Side-chain variants of a minibinder against a Paenibacillus DinB family protein

The surface covered by the binder lay across several helices and adjoining loops of a DinB family protein from Paenibacillus. The helices presented a cluster of histidines beside small nonpolar side chains, while the loops supplied a proline and a serine in one stretch and a phenylalanine among charged residues in another. All structures and changes in binding described here were computed, not measured in the laboratory.

Target sequence: MRDSYLFGLMLRSRNGIIQKVQTLPEEIRNVVPEGFNNSIHWQLGHLLTVTNHIVFQFAGKESVIPDHYKAFFGPSTKPADWTEEAPAWDTLIEELTRQCKLIEDTFGGKLQEPLTVKENFAKAETVGEILVMNISHESSHSGIINAMIKVLV

Starting binder, a helical protein of 70 residues: SSEERKRELKAELKEVAEELMIYARDGDVDALEALMEAYWQIRANLSEEELREAIRIARKKLEEAKRRHQ

Structure prediction before any mutation:
């Protein structure tokens, strides 16, 4: 698989999410719709947080997001349990955009490099494999965001 | 020891995660998210109490997946 194909797909996926959410009315951003456990605000933070974890940290790189984000957006978190002001919507949008650039800058030409986290949920062995898994995960959340928008807007 | 008990709890959480993987491979999106969350928690520096809570949550998600596929 060509590196440019994979990074192009990743960028298209991330840009598609940003484009559909960046102008959503403020009043719906933190609403948890009936039948859901979280909000679109949480979804954005979750994408950012999970991508940092499985792409950068599985590959032995330093985190590219603030450490405190995992308390808001990591596994088993939800808006109902937040005890402090969550990282801001506009900040998350900026960081989501920047994160895609950082991924390509960091891993361009390196998709065959092994992950340092050998035992992982994806059974991935290389940077390229975990990037494919990350795109799949992001696409699932993109679909969830679509459903949330349909019931809220 | 505390470290030995943490290893045992992580092994238990991993066993639950492997059961979730069955449903995740069958296309259950909630099971896939729960699977990833469990592996994240196995890798995190969690206390014994936090690991027990992670197991409880993972088992709840597994039971929900089983109900969806009845």
């Amino acid at each position: 698989m060509r590196d440019s194909y994979l990074f192009g797909l990743m960028l298209r996926s991330r840009n598609g999410i940003i484009q559909k959410v960046q102008t959503l009315p403020e009043e719906i951003r933190n609403v948890v719709p009936e039948g859901f456990n979280n909000s679109i605000h949480w979804q954005l933070g979750h994408l950012l947080t999970v991508t940092n974890h499985i792409v950068f940290q599985f590959a032995g790189k330093e985190s590219v997001i603030p450490d405190h984000y995992k308390a808001f957006f990591g596994p088993s978190t939800k808006p109902a349990d937040w005890t402090e002001e969550a990282p801001a919507w506009d900040t998350l949008i900026e960081e989501l955009t920047r994160q895609c650039k950082l991924i390509e800058d960091t891993f361009g030409g390196k998709l065959q490099e092994p992950l340092t986290v050998k035992e992982n949920f994806a059974k991935a062995e290389t940077v390229g494999e975990i990037l494919v898994m990350n795109i799949s995960h992001e696409s699932s959340h993109s679909g969830i965001i679509n459903a949330m928008i349909k019931v809220l807007v | 020891s505390s470290e030995e008990r943490k290893r045992e709890l992580k092994a238990e959480l991993k066993e639950v995660a492997e059961e979730l993987m069955i449903y995740a491979r069958d296309g259950d999106v909630d099971a896939l998210e729960a699977l990833m969350e469990a592996y994240w928690q196995i890798r995190a520096n969690l206390s014994e109490e936090e690991l027990r809570e992670a197991i409880r949550i993972a088992r709840k998600k597994l039971e929900e997946a089983k109900r969806r596929h009845q």

The binder met the target mainly through its second helix, from Val29 to Arg43, with further contacts from Lys14, Glu18 and Met21 on its first helix. In each round, a script introduced mutations into the best design so far, termed the parent, and the variant was compared with that parent.

In round 1, Glu33Gln caused predicted binding to suffer greatly. Glu33, on the binder's second helix, had formed hydrogen bonds with the target's His46, His137 and His141, whereas the variant could not be placed reliably on the target. Glutamine has nearly the shape of glutamate but carries a neutral amide, which suggested that the histidine cluster favored a negatively charged partner. The starting design remained the parent.

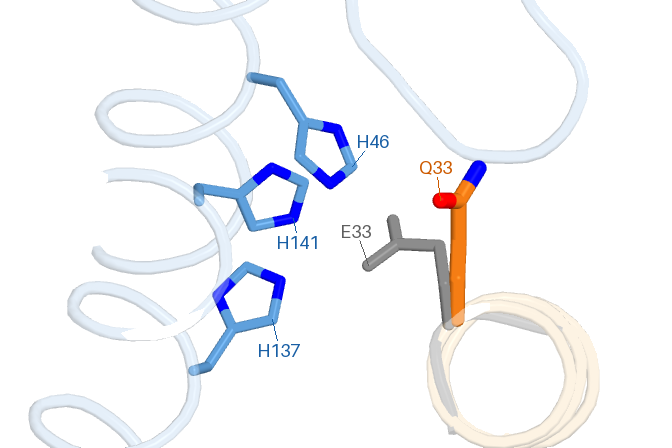
Glu33Gln, laid onto the parent's pose beside target His46, His137 and His141, with the old side chain in gray, the new one in orange and target residues in blue. The close-ups each come from a single predicted structure, whose polar contacts are dashed; the text goes by what most predictions agree on, which may be fewer bonds.

Glu37Ile, in round 2, sharply weakened predicted binding and was set aside. The glutamate, one turn further along the same helix, had rested against target Pro75, but with isoleucine no dependable arrangement of the complex emerged. A branched, nonpolar side chain may have been poorly suited to the edge of this loop, although that contact alone did not explain so large a loss.

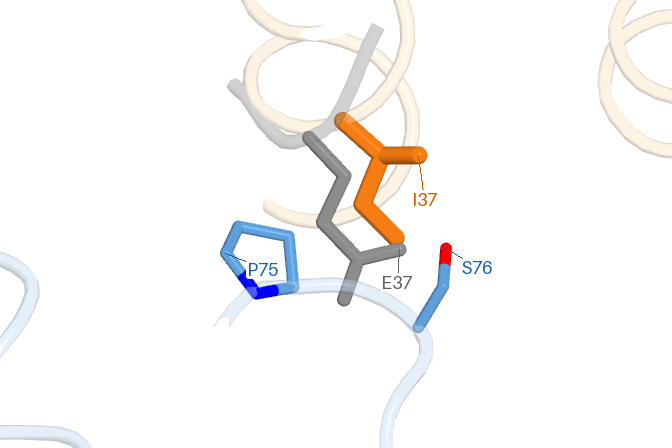
Glu37Ile beside target Pro75 and Ser76.

For Met21Arg+Glu33Asp, in round 3, the predicted binding outlook was strongly positive. On the first helix, Met21 had packed against target Lys123. Arg21 kept that contact and added a hydrogen bond to the backbone of target Phe121, despite bringing two positive charges close together. Asp33 preserved the hydrogen bonds to the histidine cluster with a shorter side chain, and binder Val29 gained contact with target His141. The new backbone bond or a closer seating of the second helix could have been responsible, but neither mutation was tested alone. Both were carried into the new parent.

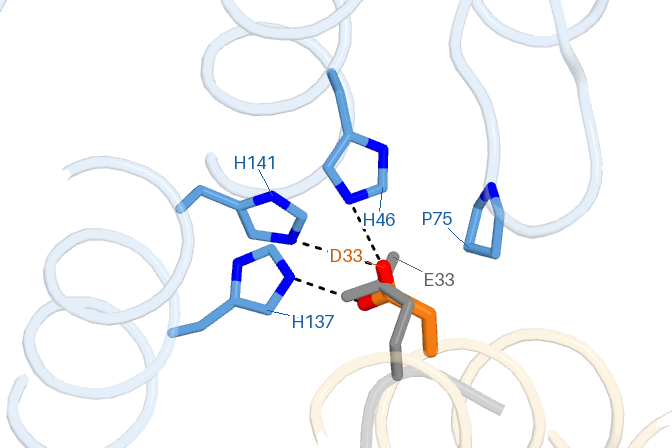
Glu33Asp among target His46, Pro75, His137 and His141.

With Lys14Val+Glu37Trp in place in round 4, modelled binding fell, and the pair was dropped. Val14 gave up the lysine's salt bridge to target Glu119 and made no lasting contact of its own, while Trp37 lay against target Pro75 and Ser76. Elsewhere, binder Val29 lost its packing with target Ser140 and His141, and Asp33 lost its hydrogen bond to that histidine. The bulky indole may have shifted the helix away from these residues, though the two mutations could not be separated here.

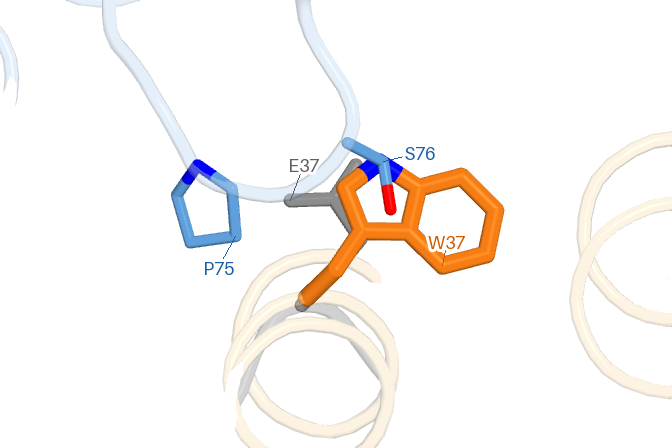
Glu37Trp next to target Pro75 and Ser76.

With Leu35Gln in round 5, binding to the target was predicted to be weaker than for the parent. Leu35, in the second helix, had packed against target Phe121. Glutamine still touched that residue and also hydrogen-bonded to its backbone, but binder Arg21 lost its own bond to the same backbone. The mutation thus appeared to trade one polar contact for another while placing an amide beside an aromatic ring. Leucine was retained.

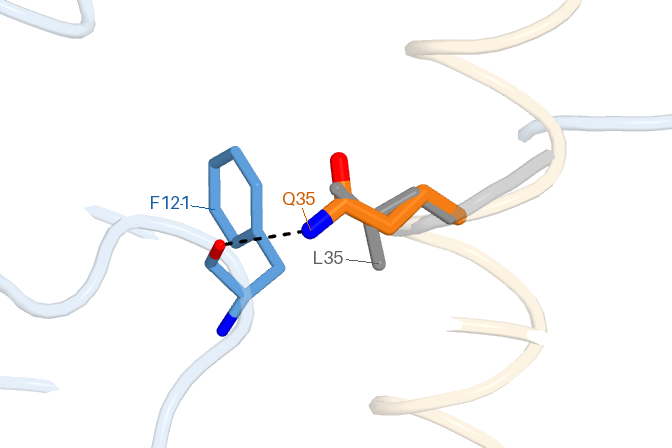
Leu35Gln beside target Phe121.

With Met36Thr+Trp40Thr, in round 6, computed binding came out far weaker than for the parent, which was kept. In the middle of the second helix, Met36 had contacted target Val50, Pro75 and Phe121, and Trp40 had covered target His53, Lys70 and Pro75. The variant had no well-defined position on the target. Two small, polar threonines probably could not replace so much nonpolar surface, although the share of each was unknown.

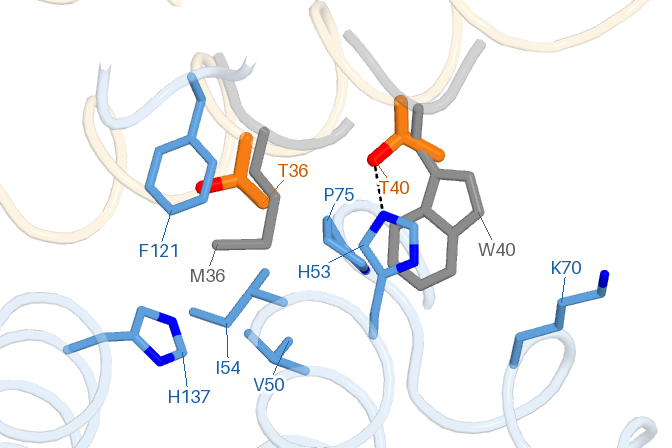
Met36Thr+Trp40Thr with target Val50, His53, Ile54, Lys70, Pro75, Phe121 and His137.

In the case of Met36Ile, in round 7, predicted binding improved. Where methionine had touched target Val50, Pro75 and Phe121, isoleucine packed against Phe121 and His137. Isoleucine is similarly hydrophobic but less flexible, so it may have fitted between these rings at a smaller cost in conformational freedom. This variant became the parent.

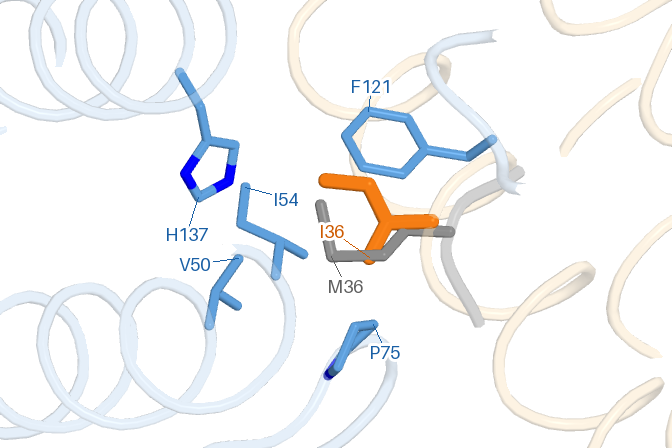
Met36Ile among target Val50, Ile54, Pro75, Phe121 and His137.

Glu53Arg, in round 8, had no appreciable effect on predicted binding and was not kept. This position lay on the binder's third helix, where neither side chain made persistent contact with the target. The charge reversal was presumably too remote from the interface to matter.

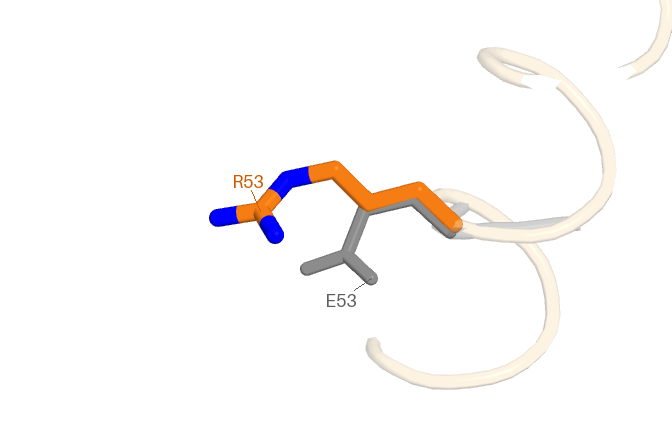
Glu53Arg on the binder, with no target residue near enough to be drawn.

The computed outlook for Glu37Asp, in round 9, was neutral. Aspartate reproduced both the parent's packing against target Pro75 and its hydrogen bond to Ser76, and binder Ile36 gained a contact with the proline. Taken with the isoleucine and tryptophan variants, this suggested that a polar, acidic group mattered more at position 37 than its exact reach. The parent kept Glu37.

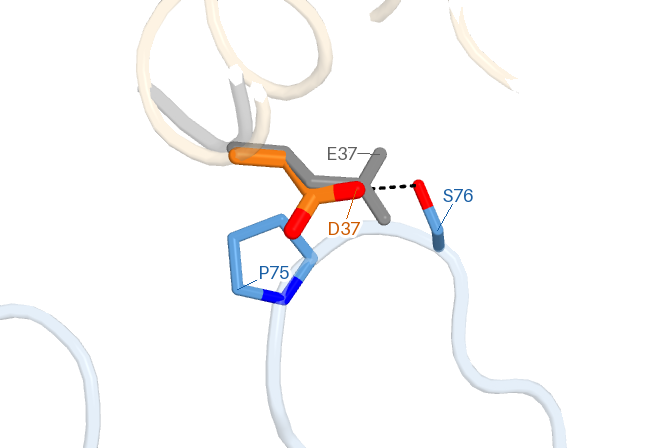
Glu37Asp alongside target Pro75 and Ser76.

With Leu35Thr in place in round 10, modelled binding stayed level, and the parent was unchanged. Threonine only grazed target Phe121, against which leucine had packed, while binder Lys14 gained packing with target Glu119. Close contact between position 35 and the ring therefore seemed dispensable. A short, neutral side chain may have avoided the interference that the longer glutamine appeared to cause.

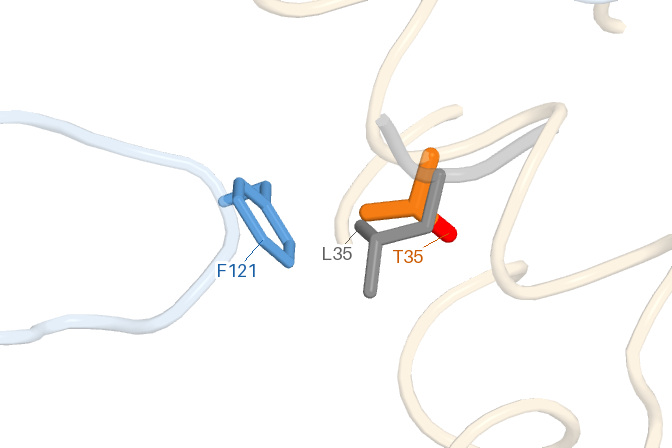
Leu35Thr near target Phe121.

With Asp33Ala in round 11, binding was expected to be far weaker than for the parent. Alanine removed the carboxylate that had hydrogen-bonded to target His46, His137 and His141, and the complex could no longer be modelled with confidence. Together with the earlier glutamine variant, this pointed to an acid at position 33 as an anchor of the interface. Aspartate stayed.

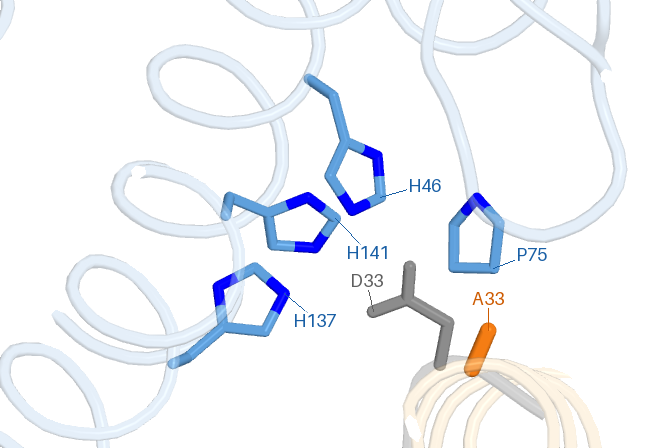
Asp33Ala with target His46, Pro75, His137 and His141.

With Glu18Ser, in round 12, predicted binding came out about equal to that of the parent. The first-helix glutamate had formed a salt bridge with target Lys123, whereas serine found no stable partner. Binder Lys14 and Tyr39 gained packing against target Glu119, and binder Arg25 came near the similarly charged Lys123. The salt bridge apparently contributed little, or these adjustments offset its loss. The mutation was not carried forward.

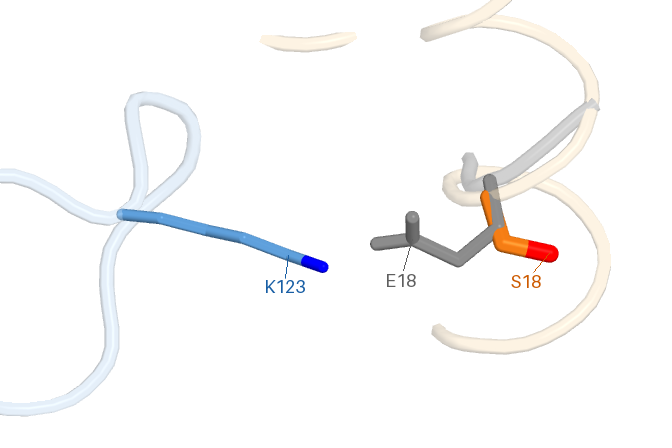
Glu18Ser near target Lys123.

As for Lys14His, in round 13, computed binding was essentially unaffected, and lysine was retained. The salt bridge to target Glu119 disappeared and histidine made no regular contact, although binder Tyr39 now touched that glutamate. This first-helix ion pair also seemed expendable, which made Glu37Trp the likelier, though unproven, cause of the loss in round 4.

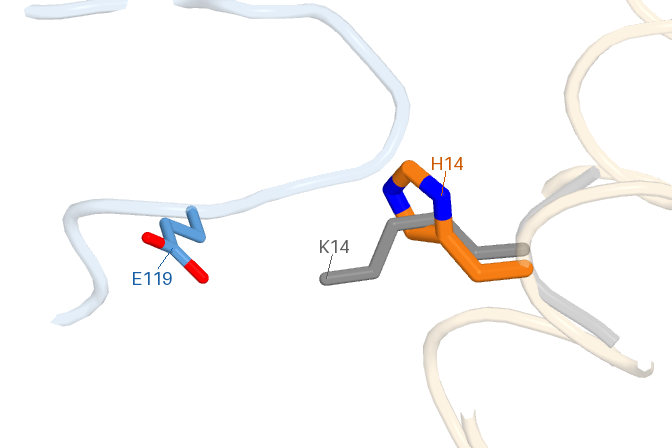
Lys14His near target Glu119.

Leu35Lys+Ile36Lys, in round 14, severely weakened predicted binding and was rejected. Both original residues had packed against target Phe121, with Ile36 also reaching His137. Neither lysine held a contact with the target, and the binder adopted a different pose. Burying charged amines against a largely nonpolar patch is costly, which plausibly disfavored the original arrangement.

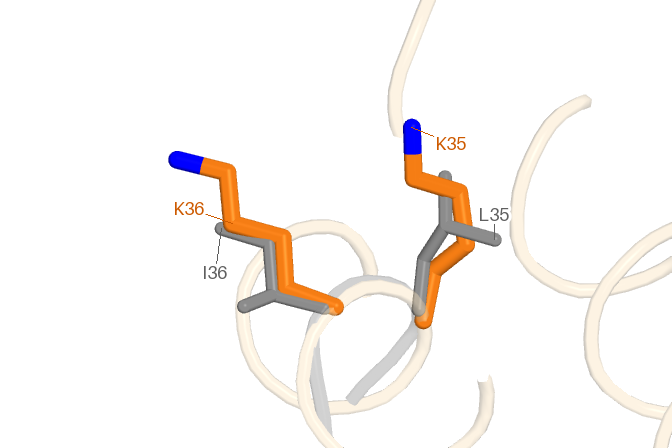
Leu35Lys+Ile36Lys, with the parent laid onto the new pose and no target residue near enough to be drawn.

For Tyr39Phe, in round 15, the predicted outlook was neutral. Late in the second helix, phenylalanine lay against target Asn120 and Phe121 just as tyrosine had. The contact thus appeared to rest on the ring, with little need for the hydroxyl group. The parent kept its tyrosine.

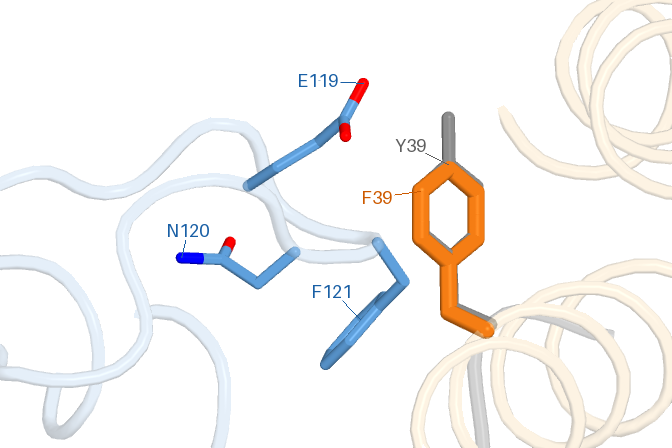
Tyr39Phe beside target Glu119, Asn120 and Phe121.

With Leu35Asp in place in round 16, modelled binding fell steeply. Aspartate still touched target Phe121, as leucine had, while binder Arg21 shifted its packing from target Lys123 to Phe121 and Lys14 gained packing with target Glu119. These modest changes did not themselves explain the loss. Since threonine had been tolerated, the likelier cause was the cost of stripping water from a carboxylate beside the aromatic ring. Leucine again remained.

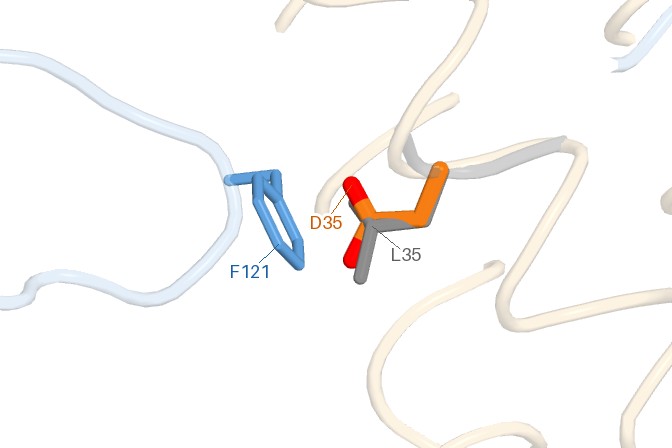
Leu35Asp next to target Phe121.

With Arg43Asn in round 17, binding to the target was predicted to be stronger than for the parent. Toward the end of the second helix, arginine had leaned on target Val117, whereas asparagine formed a hydrogen bond with the backbone of target Glu119. Binder Lys14 and Tyr39 also gained packing against Glu119, and Ile36 against target Val50. The compact amide may have let the helix settle closer to the loop, and the mutation was kept.

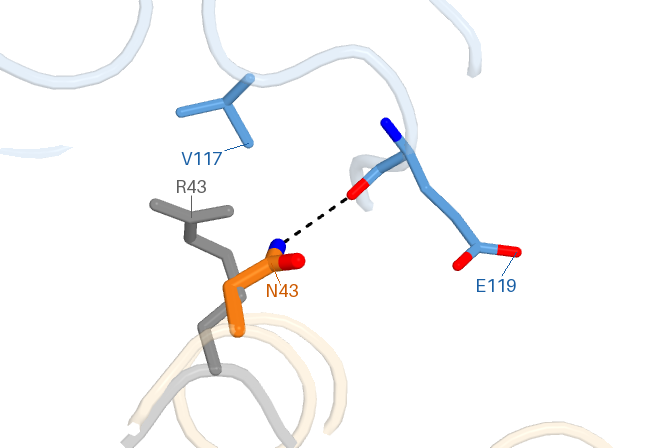
Arg43Asn with target Val117 and Glu119.

The best design of the series carried Met21Arg+Glu33Asp+Met36Ile+Arg43Asn. Its interface was modelled with confidence, and its predicted binding was far stronger than that of the starting design.

Final binder sequence: SSEERKRELKAELKEVAEELRIYARDGDVDALDALIEAYWQINANLSEEELREAIRIARKKLEEAKRRHQ

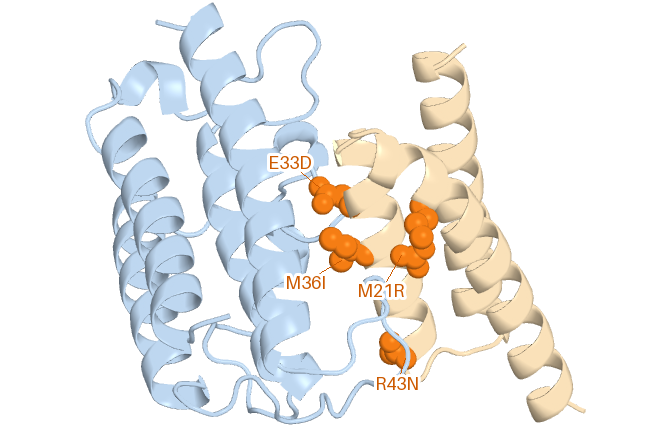
The whole final complex, with the target in pale blue, the binder in pale orange and the side chains that differ from the start as orange spheres.

Overall, the predictions favored a binder whose second helix offered a carboxylate at position 33 to target His46, His137 and His141. They also favored substantial hydrophobic side chains nearby, with isoleucine at 36 against target Val50, Phe121 and His137, and tryptophan at 40 against His53, Lys70 and Pro75, although the tryptophan was never changed alone. Either acid served at 37, facing target Pro75 and Ser76, as did tyrosine or phenylalanine at 39 and leucine or threonine at 35. Hydrogen bonds to the target's loop backbone, from Asn43 and possibly Arg21, appeared more useful than the individual salt bridges from positions 14 and 18. The changes to avoid, by these predictions, were removing the acid at 33, placing isoleucine or probably tryptophan at 37, putting glutamine or a charge at 35, and replacing pairs of hydrophobic residues with threonines at 36 and 40 or lysines at 35 and 36.